# A nanobody interface with the molybdopterin synthase sulfur carrier subunit

The target was the molybdopterin synthase sulfur carrier subunit from Myxococcia.

Target sequence: MAKVLIPVVFQGPTRGESEAIVEGDTIVACFDLVEEKFPGLRELVIDPATGEIHKFVKVTLNGELLERDAGTLAQSVSATDEIEVIAAIAGG

Starting nanobody, numbered sequentially along the chain: EVQLVESGGGVVQPGGSLRLSCAASGFTFSDGSMNWYRQAAGIERELIASIFYEGFIIYADSVKGRFTISRDNSENTMYLQMNSLRAEDTGLYYCVKAERRKLAKGYWTYTYHWGQGTLVTVSS

Computed backbone of the complex, before any changes:
Amino acid sequence: MAKVLIPVVFQGPTRGESEAIVEGDTIVACFDLVEEKFPGLRELVIDPATGEIHKFVKVTLNGELLERDAGTLAQSVSATDEIEVIAAIAGG
Amino acid sequence: EVQLVESGGGVVQPGGSLRLSCAASGFTFSDGSMNWYRQAAGIERELIASIFYEGFIIYADSVKGRFTISRDNSENTMYLQMNSLRAEDTGLYYCVKAERRKLAKGYWTYTYHWGQGTLVTVSS
């Protein structure tokens, strides 16, 4: 199962949990499963207006920064992968 | 069935204050962000402030320090306190709420709904 790491500033929806373990096979499927567990997290990461990762958010897959565009969200995820959500607030 | 009703717009002098309100109805309560957009004549709508479900807040740089967004989830109402108003703040202010929807098993989306807007005029 893939691990999704959640930054402190987004831990309101998780009630303080810093990670979620999910069986998603793409980046977006992982965030759909995280959203099902913790309503509100998907909107914090993915902009409803554009379908892209929010400008105030960075996402890495096994330490590699993902592009912001919607096509990146279809990228494959395996059971040992680690997805990190980073809030890029203040100074960008 | 979903409705967003803005109020509190008006005419104010530079340096003055206004408080905008947005009452939402017909939504699943407390889901999704609530947002303020503004549109000045001849330009595209711009996002001014967002308040997310658990209280995370984002402001546009142009209003940071002067405007404060808040929300009362028990009344399904959002507010924008606007202080130190300037001529460039003149525009139509829209309430925008994201609706959380389940399209299929494991598929979630958020869809924006827009109010009609309330006019703010900053003029001496």

All structures and outcomes described here were computed, and none was checked by experiment.

## CDR3 and CDR1 around target Glu35 and Glu43

Round 1 tested R100Y in CDR3. The binder's Arg100 formed a salt bridge with target Glu35, hydrogen-bonded to its backbone, and packed against both Glu35 and Pro39. The substitution was predicted to be strongly deleterious, so the starting sequence remained the working design. The variant had no reliable bound model. Tyrosine carries no positive charge, and loss of the ion pair was a likely cause.

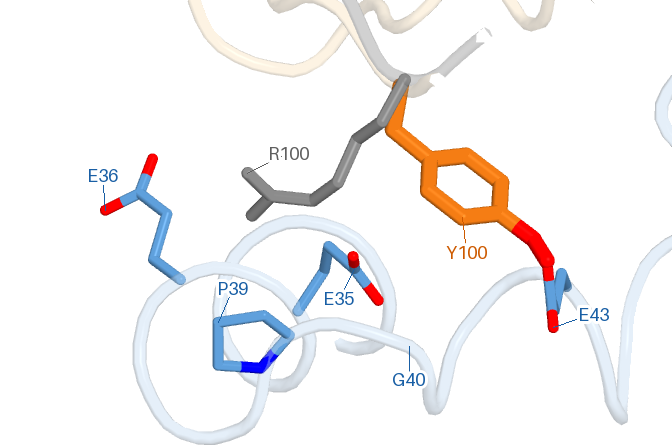
R100Y beside target Glu35, Glu36, Pro39, Gly40 and Glu43, with the old side chain in gray, the new one in orange and target residues in blue. Here and below, any dashes link polar atoms that lie close in one sampled model; the description keeps to bonds found in a majority of the models.

In round 2, S33H replaced a CDR1 serine that was hydrogen-bonded to target Glu43 through both backbone and side chain. The calculation strongly disfavored it and could not place the variant with confidence. Histidine can also donate a hydrogen bond, but its ring was probably too bulky to reproduce the close approach of a hydroxyl.

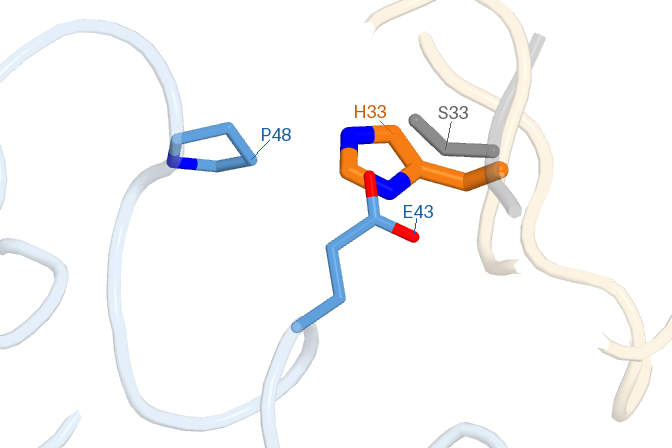
S33H laid onto the working design's pose, with target Glu43 and Pro48.

Round 3 introduced W108Y in CDR3, where the tryptophan lay against target Glu35 and made a backbone hydrogen bond to target Arg42. This was predicted to be deleterious, and the tyrosine's contacts remained uncertain. Its smaller ring may have covered less of the surface that the indole had occupied.

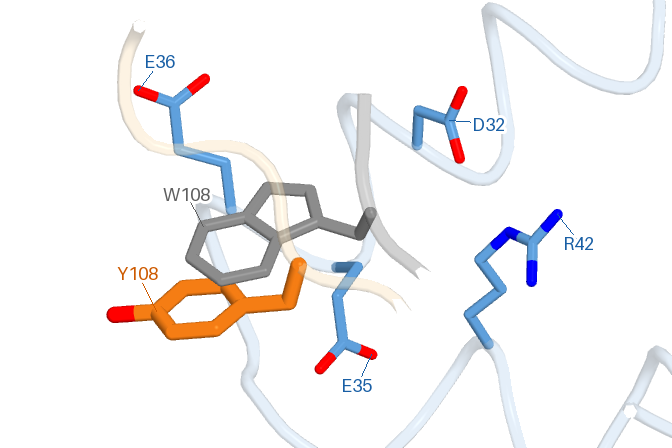
W108Y with target Asp32, Glu35, Glu36 and Arg42.

G32Q, in round 4, added a side chain to a CDR1 glycine that only grazed target Glu43. It was strongly disfavored, and no dependable complex emerged. So slight a contact did not explain the result, although glutamine may have crowded the neighboring Ser33 or disturbed a loop conformation suited to glycine.

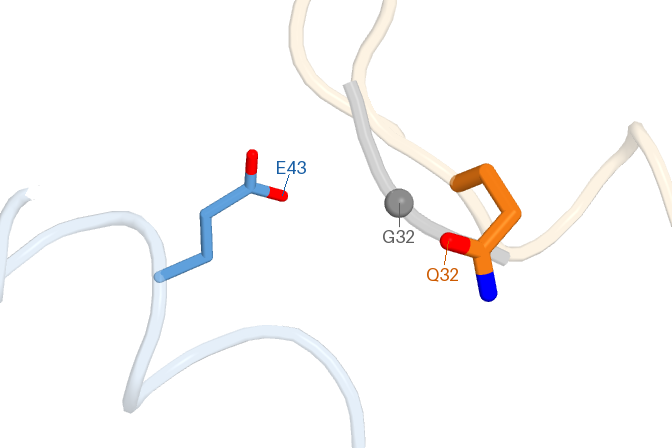
G32Q superimposed on the working design's pose, near target Glu43.

Round 5 examined Y110K. The CDR3 tyrosine hydrogen-bonded to target Glu35 and the backbone of Gly40 while resting against Glu35, Glu43 and Pro48. Lysine was predicted to be highly deleterious, with no trustworthy binding geometry. A positive charge near two glutamates was apparently a poor exchange for a rigid ring that both packed and positioned a hydroxyl.

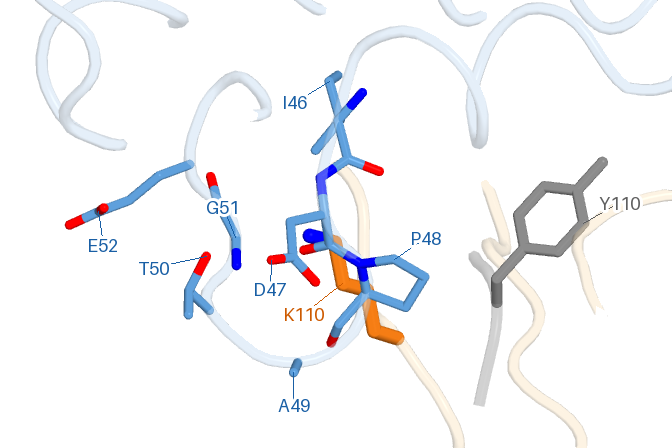
Y110K laid onto the working design's pose, with the target stretch from Ile46 to Glu52.

## CDR2 aromatics and the CDR3 contacts with target Glu35

Round 6 made the substitution F56W in CDR2. The binder's Phe56 sat on a hydrophobic patch formed by Val9, Phe10, Leu44 and the target's own Phe56. The change was predicted to be neutral and was not retained. Tryptophan kept the packing against target Val9, Phe10 and Leu44, reached Gly12 and Pro13, and hydrogen-bonded to the Val9 backbone, but it lost target Phe56. These gains and losses may have roughly canceled.

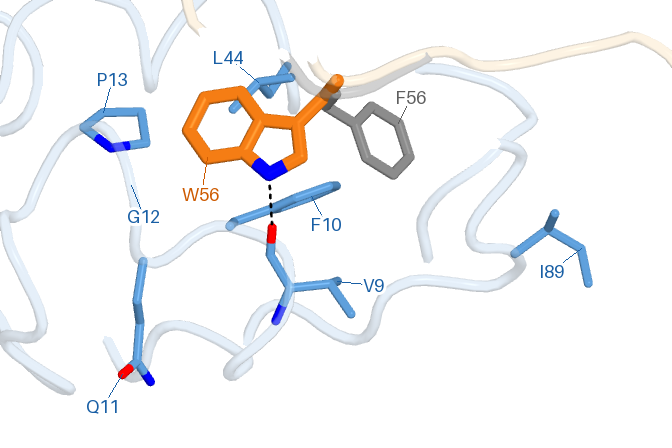
F56W with target Val9 through Pro13, Leu44 and Ile89.

With R100N, round 7 returned to the arginine that paired with target Glu35 and lay against Pro39. The calculation strongly disfavored asparagine and left the binding mode unresolved. Since neither a large aromatic nor a small amide had served here, the position seemed to depend on arginine's charge, its reach, or both.

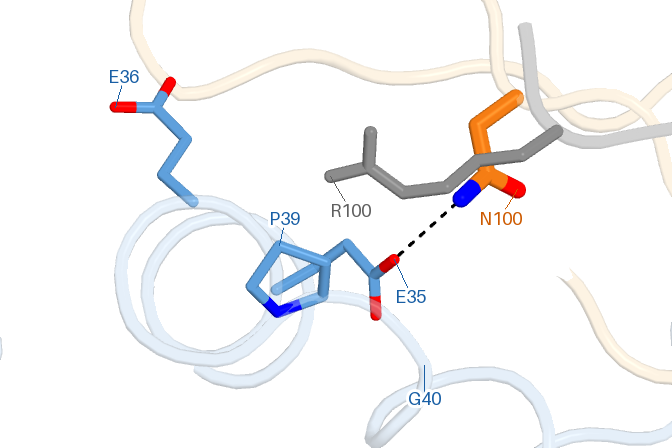
R100N with target Glu35, Glu36, Pro39 and Gly40.

In round 8, W108K replaced the tryptophan that contacted target Glu35 and Arg42. The predicted effect was strongly deleterious, and no credible pose was found. Although lysine complements an acidic surface in charge, its flexible chain probably could not supply the broad packing face of an indole.

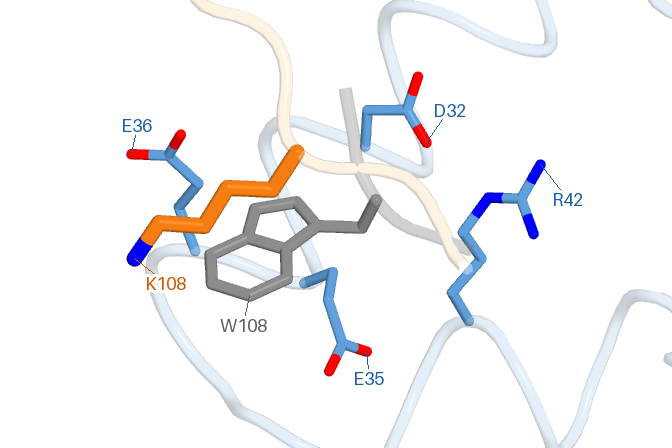
W108K beside target Asp32, Glu35, Glu36 and Arg42.

Round 9 tested F52I in CDR2, where the phenylalanine packed against target Glu43, Leu44 and Phe56. Isoleucine was heavily disfavored by the calculation, and its contacts could not be assigned. Hydrophobicity alone appeared insufficient, perhaps because a shorter, branched side chain could not span the same target residues.

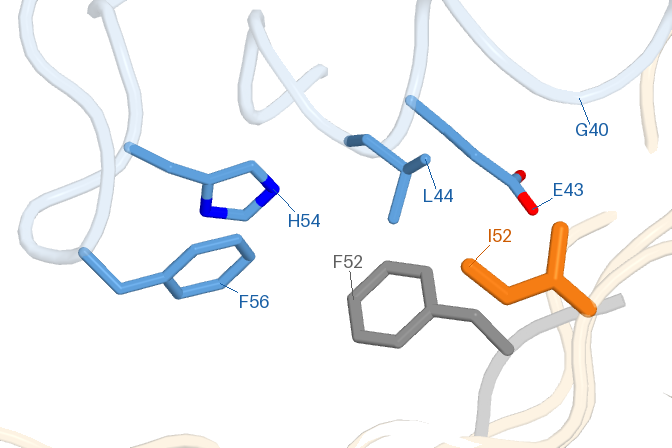
F52I with target Gly40, Glu43, Leu44, His54 and Phe56.

F52H, in round 10, exchanged that same phenyl ring for an imidazole. This too was predicted to be strongly deleterious and gave no reliable complex. Histidine is flat and aromatic, but smaller and more polar. Together with the isoleucine result, this suggested that the surface around target Leu44 called for both the shape and the nonpolar character of phenylalanine.

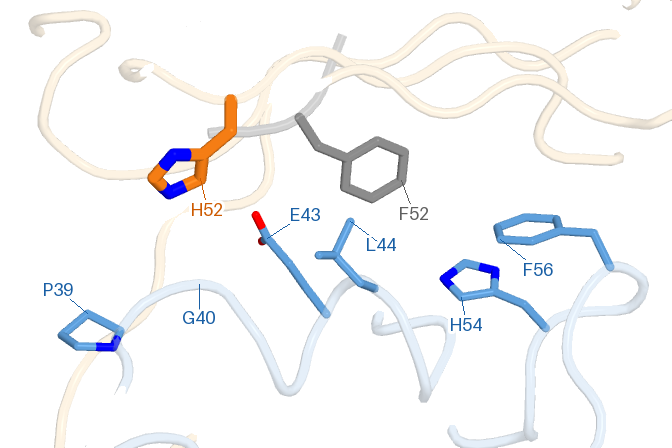
F52H with target Pro39, Gly40, Glu43, Leu44, His54 and Phe56.

Round 11 introduced W108S, putting a small polar group in place of the indole that lay on target Glu35. The calculation disfavored it by a wide margin, and the bound arrangement was uncertain. Serine could in principle keep the backbone hydrogen bond to target Arg42, so the missing side-chain packing was the more likely cause.

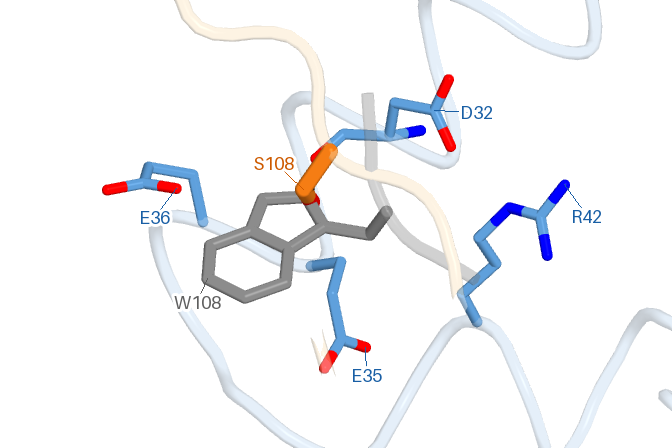
W108S near target Asp32, Glu35, Glu36 and Arg42.

In round 12, W108R placed arginine at the same position beside target Glu35 and Arg42. It was predicted to be highly deleterious, again without a dependable model. Tyrosine had cost less than lysine, serine or arginine, which pointed to a need for a large aromatic surface. The working design was still the starting sequence.

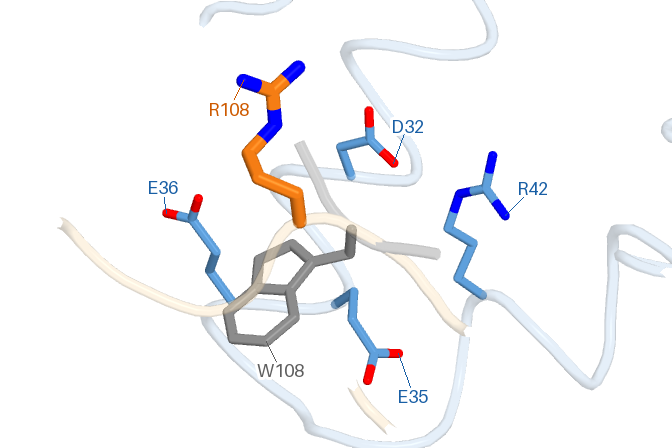
W108R alongside target Asp32, Glu35, Glu36 and Arg42.

## Loop positions bordering the main contacts

Round 13 tested Y53I at a CDR2 tyrosine that had no persistent contact with the target. The substitution was predicted to be beneficial and entered the working design. Ile53 packed against target Gly40. Glycine leaves the backbone exposed, and a compact aliphatic side chain may have fitted that surface more readily than the longer tyrosine.

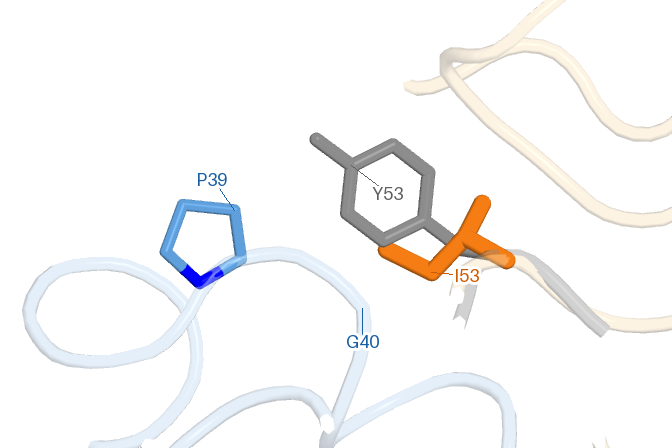
Y53I with target Pro39 and Gly40.

A98S, in round 14, added a hydroxyl to a CDR3 alanine in marginal contact with target Glu43. The calculation rated it neutral against the new working design, and alanine stayed. Ser98 gained a hydrogen bond to Glu43, while the binder's Trp108 lost one to target Glu36. One polar contact may simply have been traded for another.

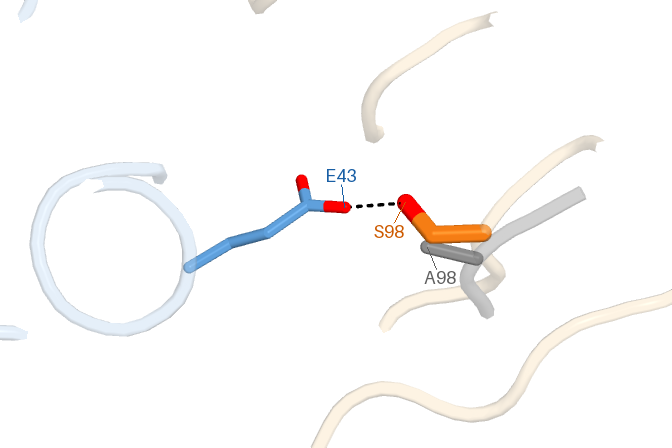
A98S beside target Glu43.

Round 15 made the substitution K102R at a CDR3 lysine that did not consistently reach the target. It was predicted to be neutral and was not carried forward. Arginine found no stable partner either, as might be expected when charge is conserved at a position outside the contact surface.

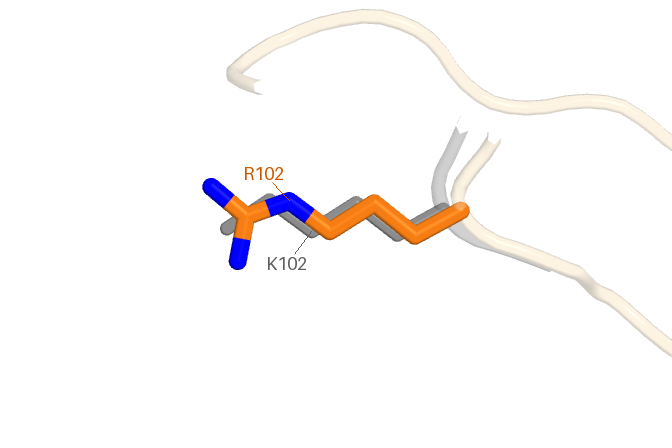
K102R, with no target residue close enough to be drawn.

In round 16, Y107R replaced a CDR3 tyrosine that packed against Ala29, Asp32 and Leu33 in a target helix. Arginine was favored by the calculation and joined Ile53 in the working design. In this model Arg107 only brushed target Asp32, and the binder's Arg100 lost its packing against target Glu35, so the contacts did not explain the gain. One possibility was better charge complementarity with the acidic helix.

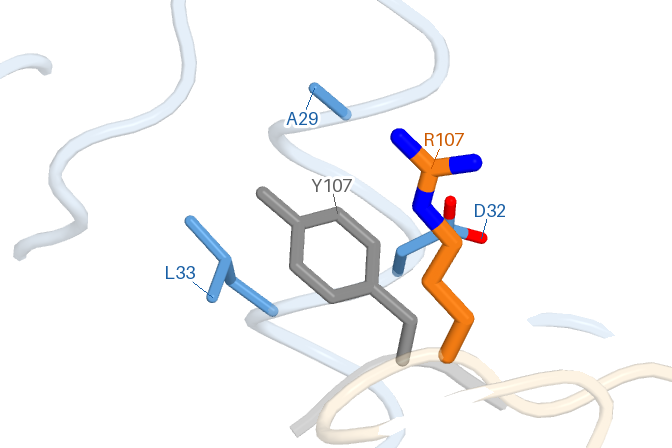
Y107R with target Ala29, Asp32 and Leu33.

## The surfaces at target Pro48 and Pro13

Round 17 examined Y112A in CDR3, where the tyrosine rested on Pro48 and Ala49 in a target loop. The substitution was predicted to be beneficial and was kept. Alanine still touched both residues, and the binder's framework Tyr37 now hydrogen-bonded to target Asp47 and packed against Ala49. Binder Arg100 regained its packing on target Glu35, whereas binder Phe56 lost contact with target Phe56. Removing the ring may have allowed the target loop to settle closer to the framework.

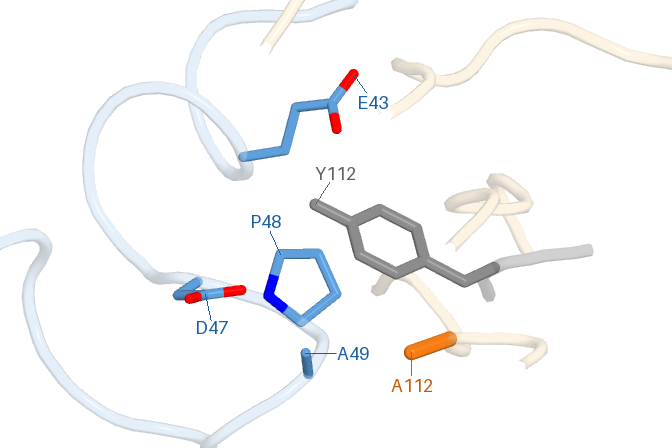
Y112A with target Glu43, Asp47, Pro48 and Ala49.

E54D, in round 18, shortened a CDR2 glutamate that lay against target Pro13. The predicted effect was neutral, and the working design kept glutamate. Aspartate preserved both the charge and the contact with Pro13, suggesting that this small difference in length mattered little.

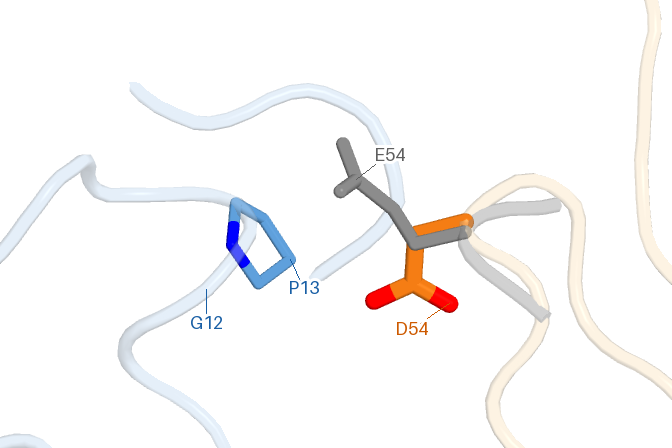
E54D with target Gly12 and Pro13.

## The interface as a whole

The best design carried Y53I/Y107R/Y112A. The calculation strongly favored it over the starting nanobody and modelled its interface with confidence.

Final sequence: EVQLVESGGGVVQPGGSLRLSCAASGFTFSDGSMNWYRQAAGIERELIASIFIEGFIIYADSVKGRFTISRDNSENTMYLQMNSLRAEDTGLYYCVKAERRKLAKGRWTYTAHWGQGTLVTVSS

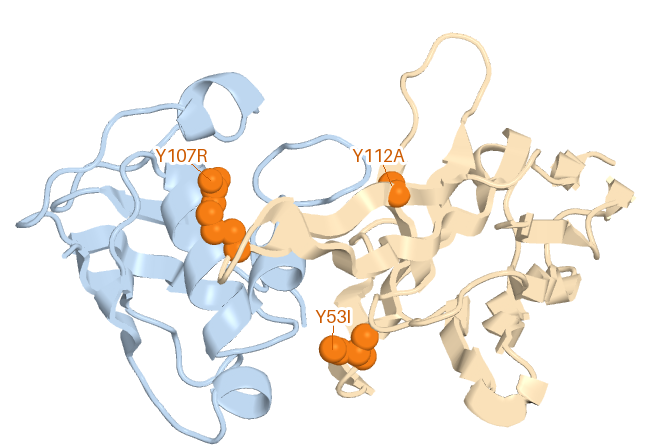
The whole final complex, with the target in pale blue, the binder in pale orange and the side chains of Y53I/Y107R/Y112A as orange spheres.

The predictions favored a binder that met the target's acidic helix with both basic and aromatic side chains. In the final model, binder Arg100 formed a salt bridge with target Glu35. Binder Arg107, only loosely engaged when introduced, formed one with target Asp32 and also packed against Leu33. Binder Trp108 covered target Glu35 and Glu36, while Tyr110 combined ring packing with hydrogen bonds to target Glu35 and Gly40. Positive charge suited positions 100 and 107, but was strongly disfavored in place of the rings at 108 and 110.

Near target Glu43, the calculation preferred the binder's small Gly32 and hydrogen-bonding Ser33 to the larger residues tried. At the hydrophobic patch around target Leu44, it favored phenylalanine at binder position 52 and accepted either phenylalanine or tryptophan at 56. Compact nonpolar residues did better than tyrosine at binder position 53, against target Gly40, and at 112, against target Pro48 and Ala49. Conservative changes at binder positions 54, 98 and 102 made little difference.

By these predictions, a design should avoid adding bulk at 32 or 33, removing the charge at 100, or exchanging the aromatic side chains at 52, 108 and 110 for smaller or charged ones.